Q: What surface of the target does this minibinder cover? The target is heme oxygenase from Alphaproteobacteria.

Target sequence: MISEAHRRLRDATRADHDRLEHRVDILRRIAEPQARRRLVEGFYGLHRDAETAMAPWLADLPDLDFAARRRSAVLAGDLAAADGRAPDVEPVELAGRPEALGLMYVLEGSTLGGQVIRREAARTGVTMTGLGFLDPYGAETGPRWRAFLAVVDAWAAGEDDIVSLIAGARRGFALAEARLCGVPAVG

Starting binder: MDLEEIYKLMEEQYGKDPREEVDLSDYDDETLEELENHLRSGKLDLDKVSDSVNEIFYNYFKRFF

A: It covers a mostly helical surface. The target offers nonpolar side chains such as L112, V116 and W145 among many charged ones, including R10, D18, E21, R118, R119 and R146. The binder meets them with its first and third helices, its loops and its C-terminal tail. All structures and outcomes here, however plausible, are computed rather than measured.

Q: Judge the R63D candidate: does predicted binding drop?

A: No, it climbs, and this becomes the current lead. In the binder's tail, R63 rests against the target's H17 and E21 and forms a salt bridge with D18. Aspartate keeps those neighbors but puts a negative charge near both acids, while the binder's L46 and F65 each lose a backbone hydrogen bond. These contacts don't explain the gain.

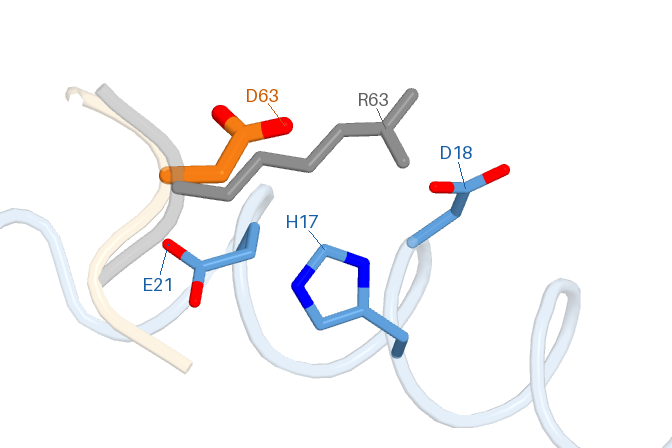
R63D beside target H17, D18 and E21, with the old side chain gray, the new one orange and target residues blue. In every panel, a dashed line is a polar contact in that particular model; the text goes by what most predictions agree on, which may be fewer bonds.

Q: Imagine the current lead with only N54F added. How would its affinity compare?

A: Predicted affinity is lower, so the change is dropped. On the third helix, N54 touches the target's R119, and phenylalanine extends that contact to V116 and E120. Some contacts form elsewhere too, but the binder's D63 and F64 lose interactions with target E21, and its D45 leaves target A139. Those losses may outweigh the added packing.

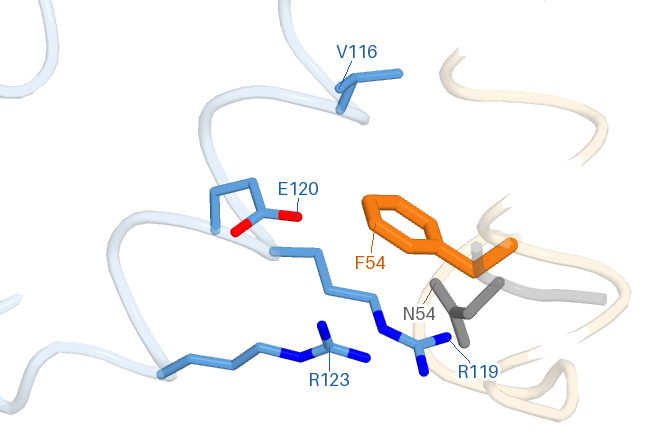
N54F with target V116, R119, E120 and R123.

Q: Say F64Y goes into the binder. Gain, loss or no real change?

A: A predicted loss. The tail's F64 sits in a largely nonpolar pocket that includes the target's I26, F43, I117 and L134. Tyrosine is modelled outside it, against target L112, with its backbone hydrogen bond switched from E21 to H17. The pocket may be a poor home for a hydroxyl.

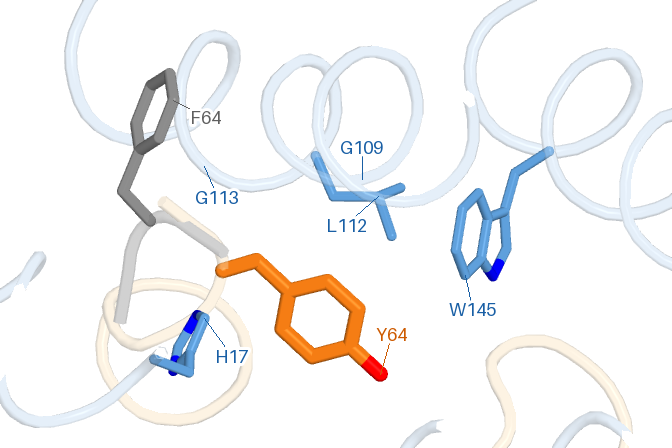
F64Y, with the old binder laid onto the new pose, near target H17, L112 and W145.

Q: Does binding get worse or better with E12Q?

A: Worse, by the prediction. This first-helix position only grazes the target's M1, whether as glutamate or glutamine. A negative charge is removed, but the contacts offer no explanation.

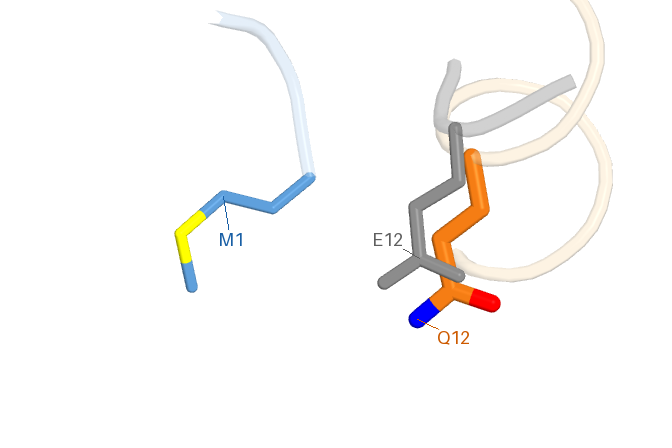
E12Q beside target M1.

Q: Should D63K be considered a downgrade from the current lead?

A: No, it is essentially a lateral move in the prediction, and D63 stays. Lysine keeps the contacts with target H17 and E21 and restores the salt bridge to D18, while the binder's F65 regains its backbone bond to H17. Since opposite charges fare alike, charge alone doesn't seem to govern this position.

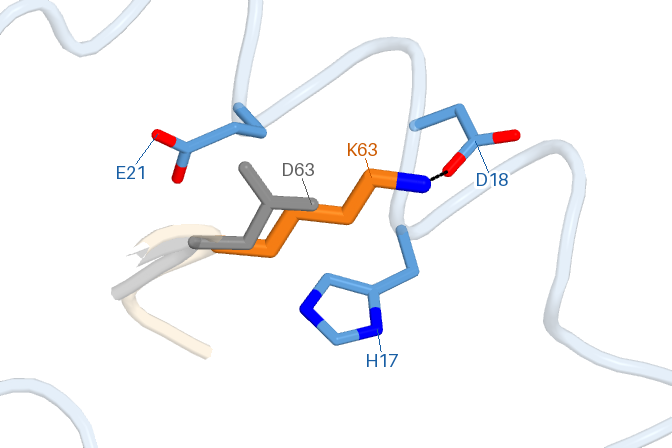
D63K with target H17, D18 and E21.

Q: Does binding drop with Y58V?

A: Yes, predicted binding drops sharply. From the third helix, Y58 lies against the target's L27, V116 and E120, and valine no longer reaches L27. Although the binder's N54 gains a hydrogen bond to target E120, its Y14 loses target L112 and its F64 loses target I26 and E21. Valine's branching is awkward in a helix and may disturb the wider fit.

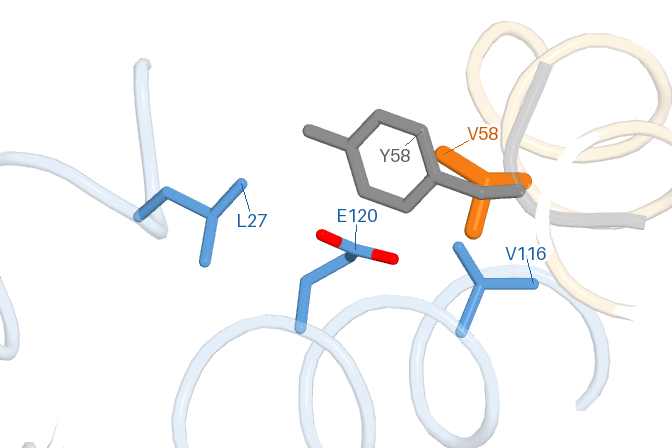
Y58V with target L27, V116 and E120.

Q: Picture a candidate differing from the current lead by D47S/F57N/K62R/D63R. How does its affinity compare?

A: It is expected to be far lower. In the lead, D47 forms a salt bridge with the target's R118, F57 and K62 only brush target V116, and D63 lies against target H17 and E21. The candidate can't be placed reliably on the target, so its contacts are unknown. Serine cannot keep that salt bridge, but no single change can be blamed.

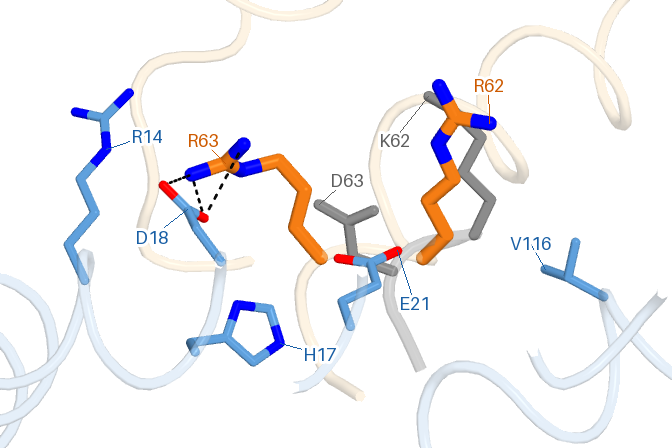
D63R and K62R with target R14, H17, D18, E21 and V116.

Q: Suppose the binder takes K43L/Y58A. Gain, loss or neither?

A: A predicted gain, and both join R63D in the current lead. At loop position 43, a salt bridge with the target's E140 gives way to packing against A139 and P143, a nonpolar patch suited to leucine. Of tyrosine's target contacts, A58 keeps only V116. The binder's L46 also regains its backbone bond to target Q115, while its F64 loses target G113.

Alanine favors helices and may be tolerated where valine isn't, or leucine may cover its cost. The two effects can't be separated.

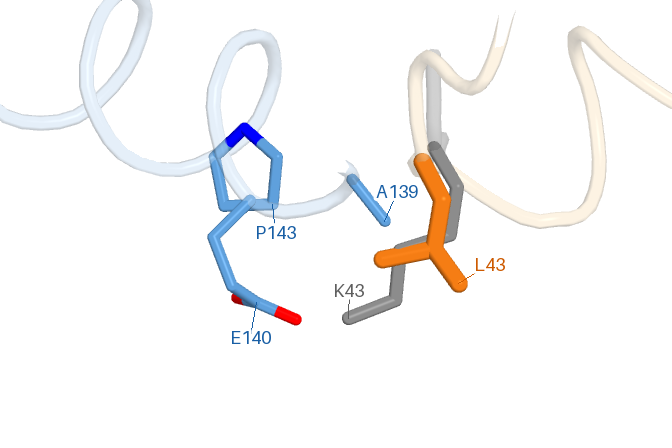
K43L with target A139, E140 and P143.

Q: Is binding better or worse with F64S?

A: Worse, as modelled. In this lead, F64 lies outside its earlier pocket, against the target's G109, L112 and W145. Serine keeps a backbone bond to target H17 and the L112 contact, but loses G109 and W145. A small polar side chain probably covers this surface too poorly.

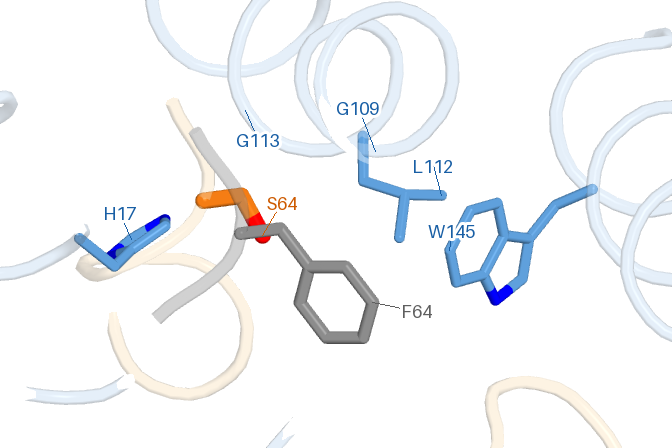
F64S with target H17, G109, L112 and W145.

Q: Would K16R/L46F count as a downgrade?

A: Yes, a large predicted one. Position 16 still touches the target's R10, now with two arginine charges close together. In the middle loop, L46 packs against target Q115 and V116 and bonds through its backbone to Q115 and R119. Phenylalanine keeps the packing and adds R119 but loses both bonds, and the binder's L44 lets go of Q115 too. The ring may distort the loop, though charge repulsion could contribute.

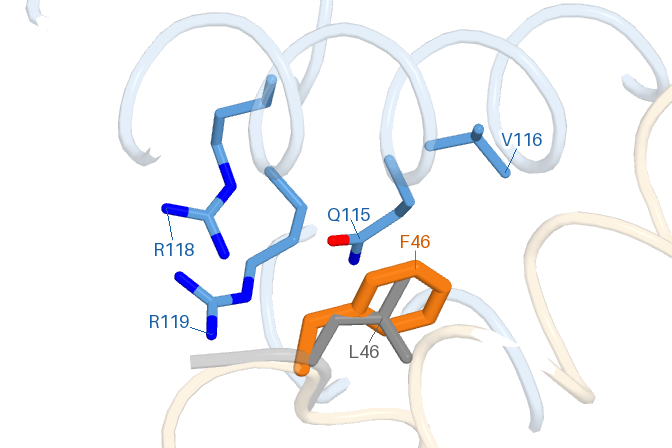
L46F with target Q115, V116, R118 and R119.

Q: Judge K16E: does binding fall?

A: No, predicted binding holds steady, and the lead keeps K16. Either side chain rests against the target's R10 from the loop after the first helix. Reversing the charge brings no salt bridge, which may be why it makes so little difference.

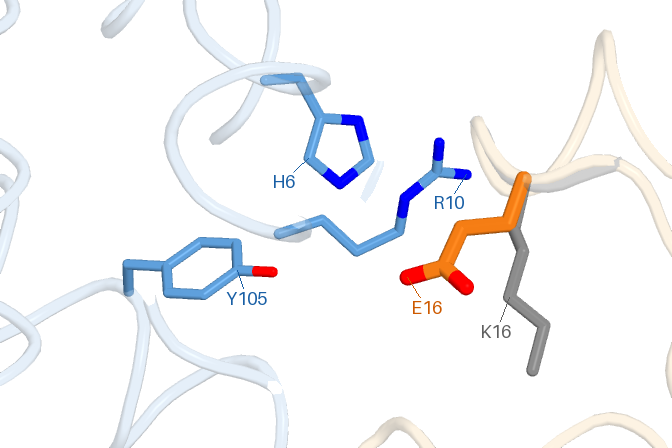
K16E with target H6, R10 and Y105.

Q: If L44S is the only difference from the current lead, how does affinity compare?

A: Computed affinity is much lower. L44 packs against the target's Q115 and T141, with backbone bonds to Q115 and A139. Serine keeps the A139 bond and adds one to the backbone of target G142, but loses the packing and the Q115 bond. Its binder neighbors L43 and L46 lose contacts as well, suggesting that leucine seats this whole loop.

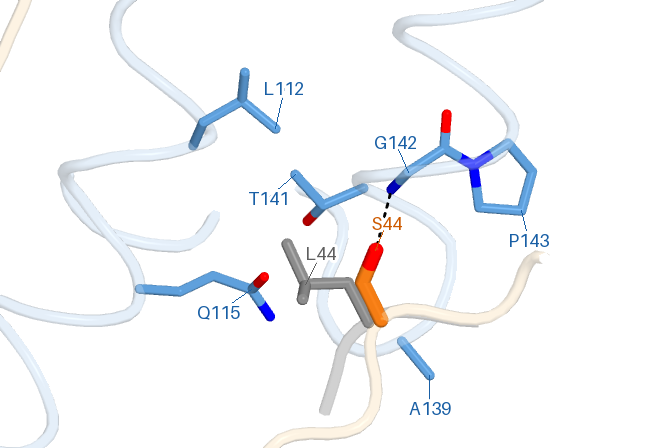
L44S with target Q115, A139, T141 and G142.

Q: Say N54F goes into the lead as it now stands. Gain, loss or no real change?

A: A predicted gain, and it is carried forward. N54 touches and hydrogen-bonds to the target's R119, whereas phenylalanine spreads across V116, R119 and E120. The binder's D45 and F65 lose target A139 and F43, respectively.

The ring has the same partners as when this change fares worse, but the binder now carries K43L/Y58A. Perhaps the small A58, one helical turn away, leaves it room.

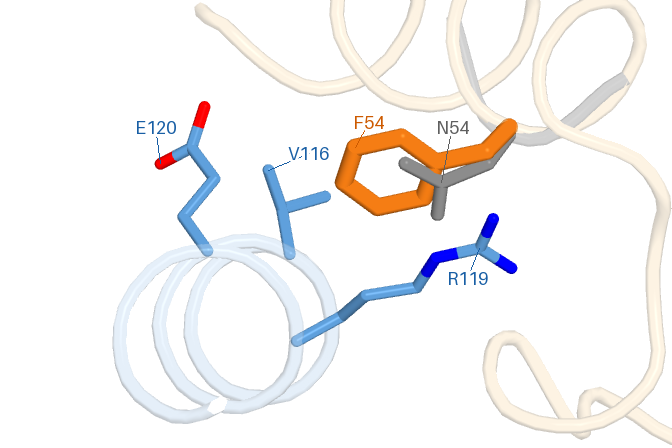
N54F with target V116, R119 and E120.

Q: Does E12Q/K16F/F57Y/F64Y make binding worse or better?

A: Better, by the prediction, and all four enter the current lead. Q12 stays at the fringe, and Y57 has no consistent target contact. F16 adds the target's H6 to its contact with R10. Y64 keeps phenylalanine's packing against target L112 and W145, extends it to R10, Y105 and G109, and hydrogen-bonds to H6, R10 and Y105, while its backbone bonds to H17 and G113. The binder's E20 also gains a salt bridge with target R14.

Tyrosine's hydroxyl now has polar partners, which plausibly helps, but no change is isolated here. E12Q and F64Y each fare worse alone in an earlier lead.

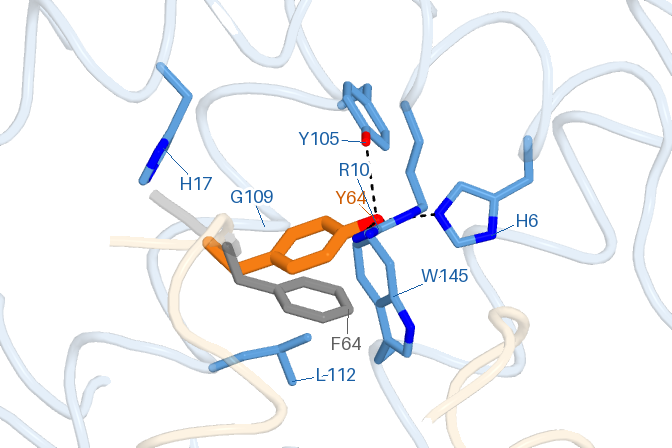
F64Y with target H6, R10, H17, Y105, L112 and W145.

Q: Is D63N a downgrade from the current lead?

A: No, it is predicted to be a sideways step, so D63 stays. In this lead, aspartate forms salt bridges with the target's R10 and R14 but sits near the negative D18. Asparagine keeps only the backbone bond to target H17. Lost attraction and relieved repulsion may roughly cancel.

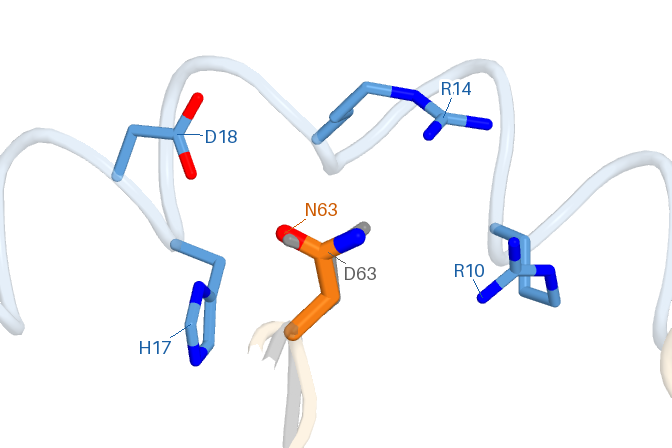
D63N with target R10, R14, H17 and D18.

Q: Consider F16E/Y64L: does binding drop?

A: Yes, it is predicted to drop. E16 gains a salt bridge with the target's R10 and a hydrogen bond to H6, but L64 loses tyrosine's network and scarcely reaches R10 and Y105. The binder's F65 takes up contact with target L112 and W145, and its D63 loses its salt bridges. Losing tyrosine is a plausible cause, though the change at 16 may share the blame.

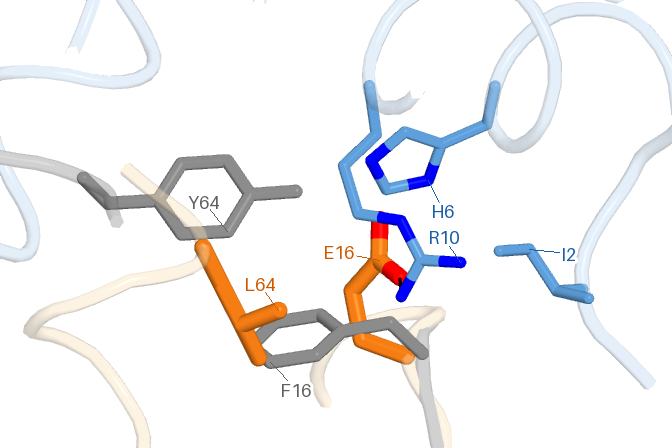
Y64L and F16E, with the old binder laid onto the new pose, near target I2, H6 and R10.

Q: Which candidate is best overall?

A: The one carrying E12Q/K16F/K43L/N54F/F57Y/Y58A/R63D/F64Y. It is predicted to bind far better than the start, and its interface is modelled with confidence.

Final binder: MDLEEIYKLMEQQYGFDPREEVDLSDYDDETLEELENHLRSGLLDLDKVSDSVFEIYANYFKDYF

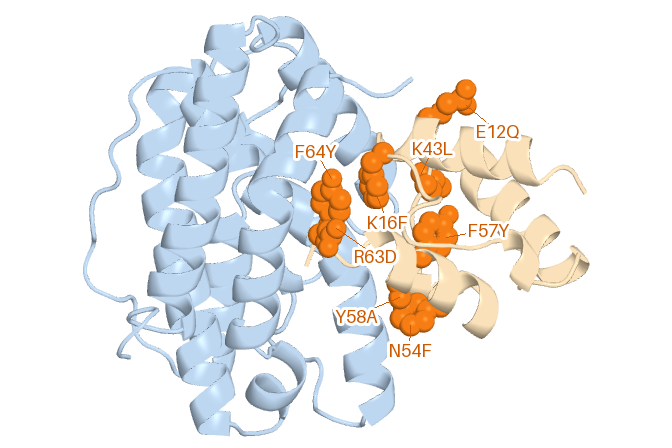
The whole final complex, with the target pale blue, the binder pale orange and side chains that differ from the start as orange spheres.

Q: What does this target want from a binder?

A: The predictions favor leucines at binder positions 44 and 46, in a loop whose backbone bonds to the target's Q115, R119 and A139. Nearby, the binder's nonpolar L43 covers target P143, and its acidic D47 and D51 pair with target R118, R119 and R123.

They also favor aromatic rings at binder positions 14, 61 and 64 around the target's L112 and W145, with tyrosine at 64 where its hydroxyl can reach target H6, R10 and Y105. The binder's F54 is favored over target V116, R119 and E120 only once L43 and A58 are present. Charge at binder positions 16 and 63 is a poor guide on its own.

They disfavor serine at 44 or 64 and valine at 58. Phenylalanine at 46, leucine at 64 and loss of the acid at 47 are suspect too, though each appears only alongside other changes.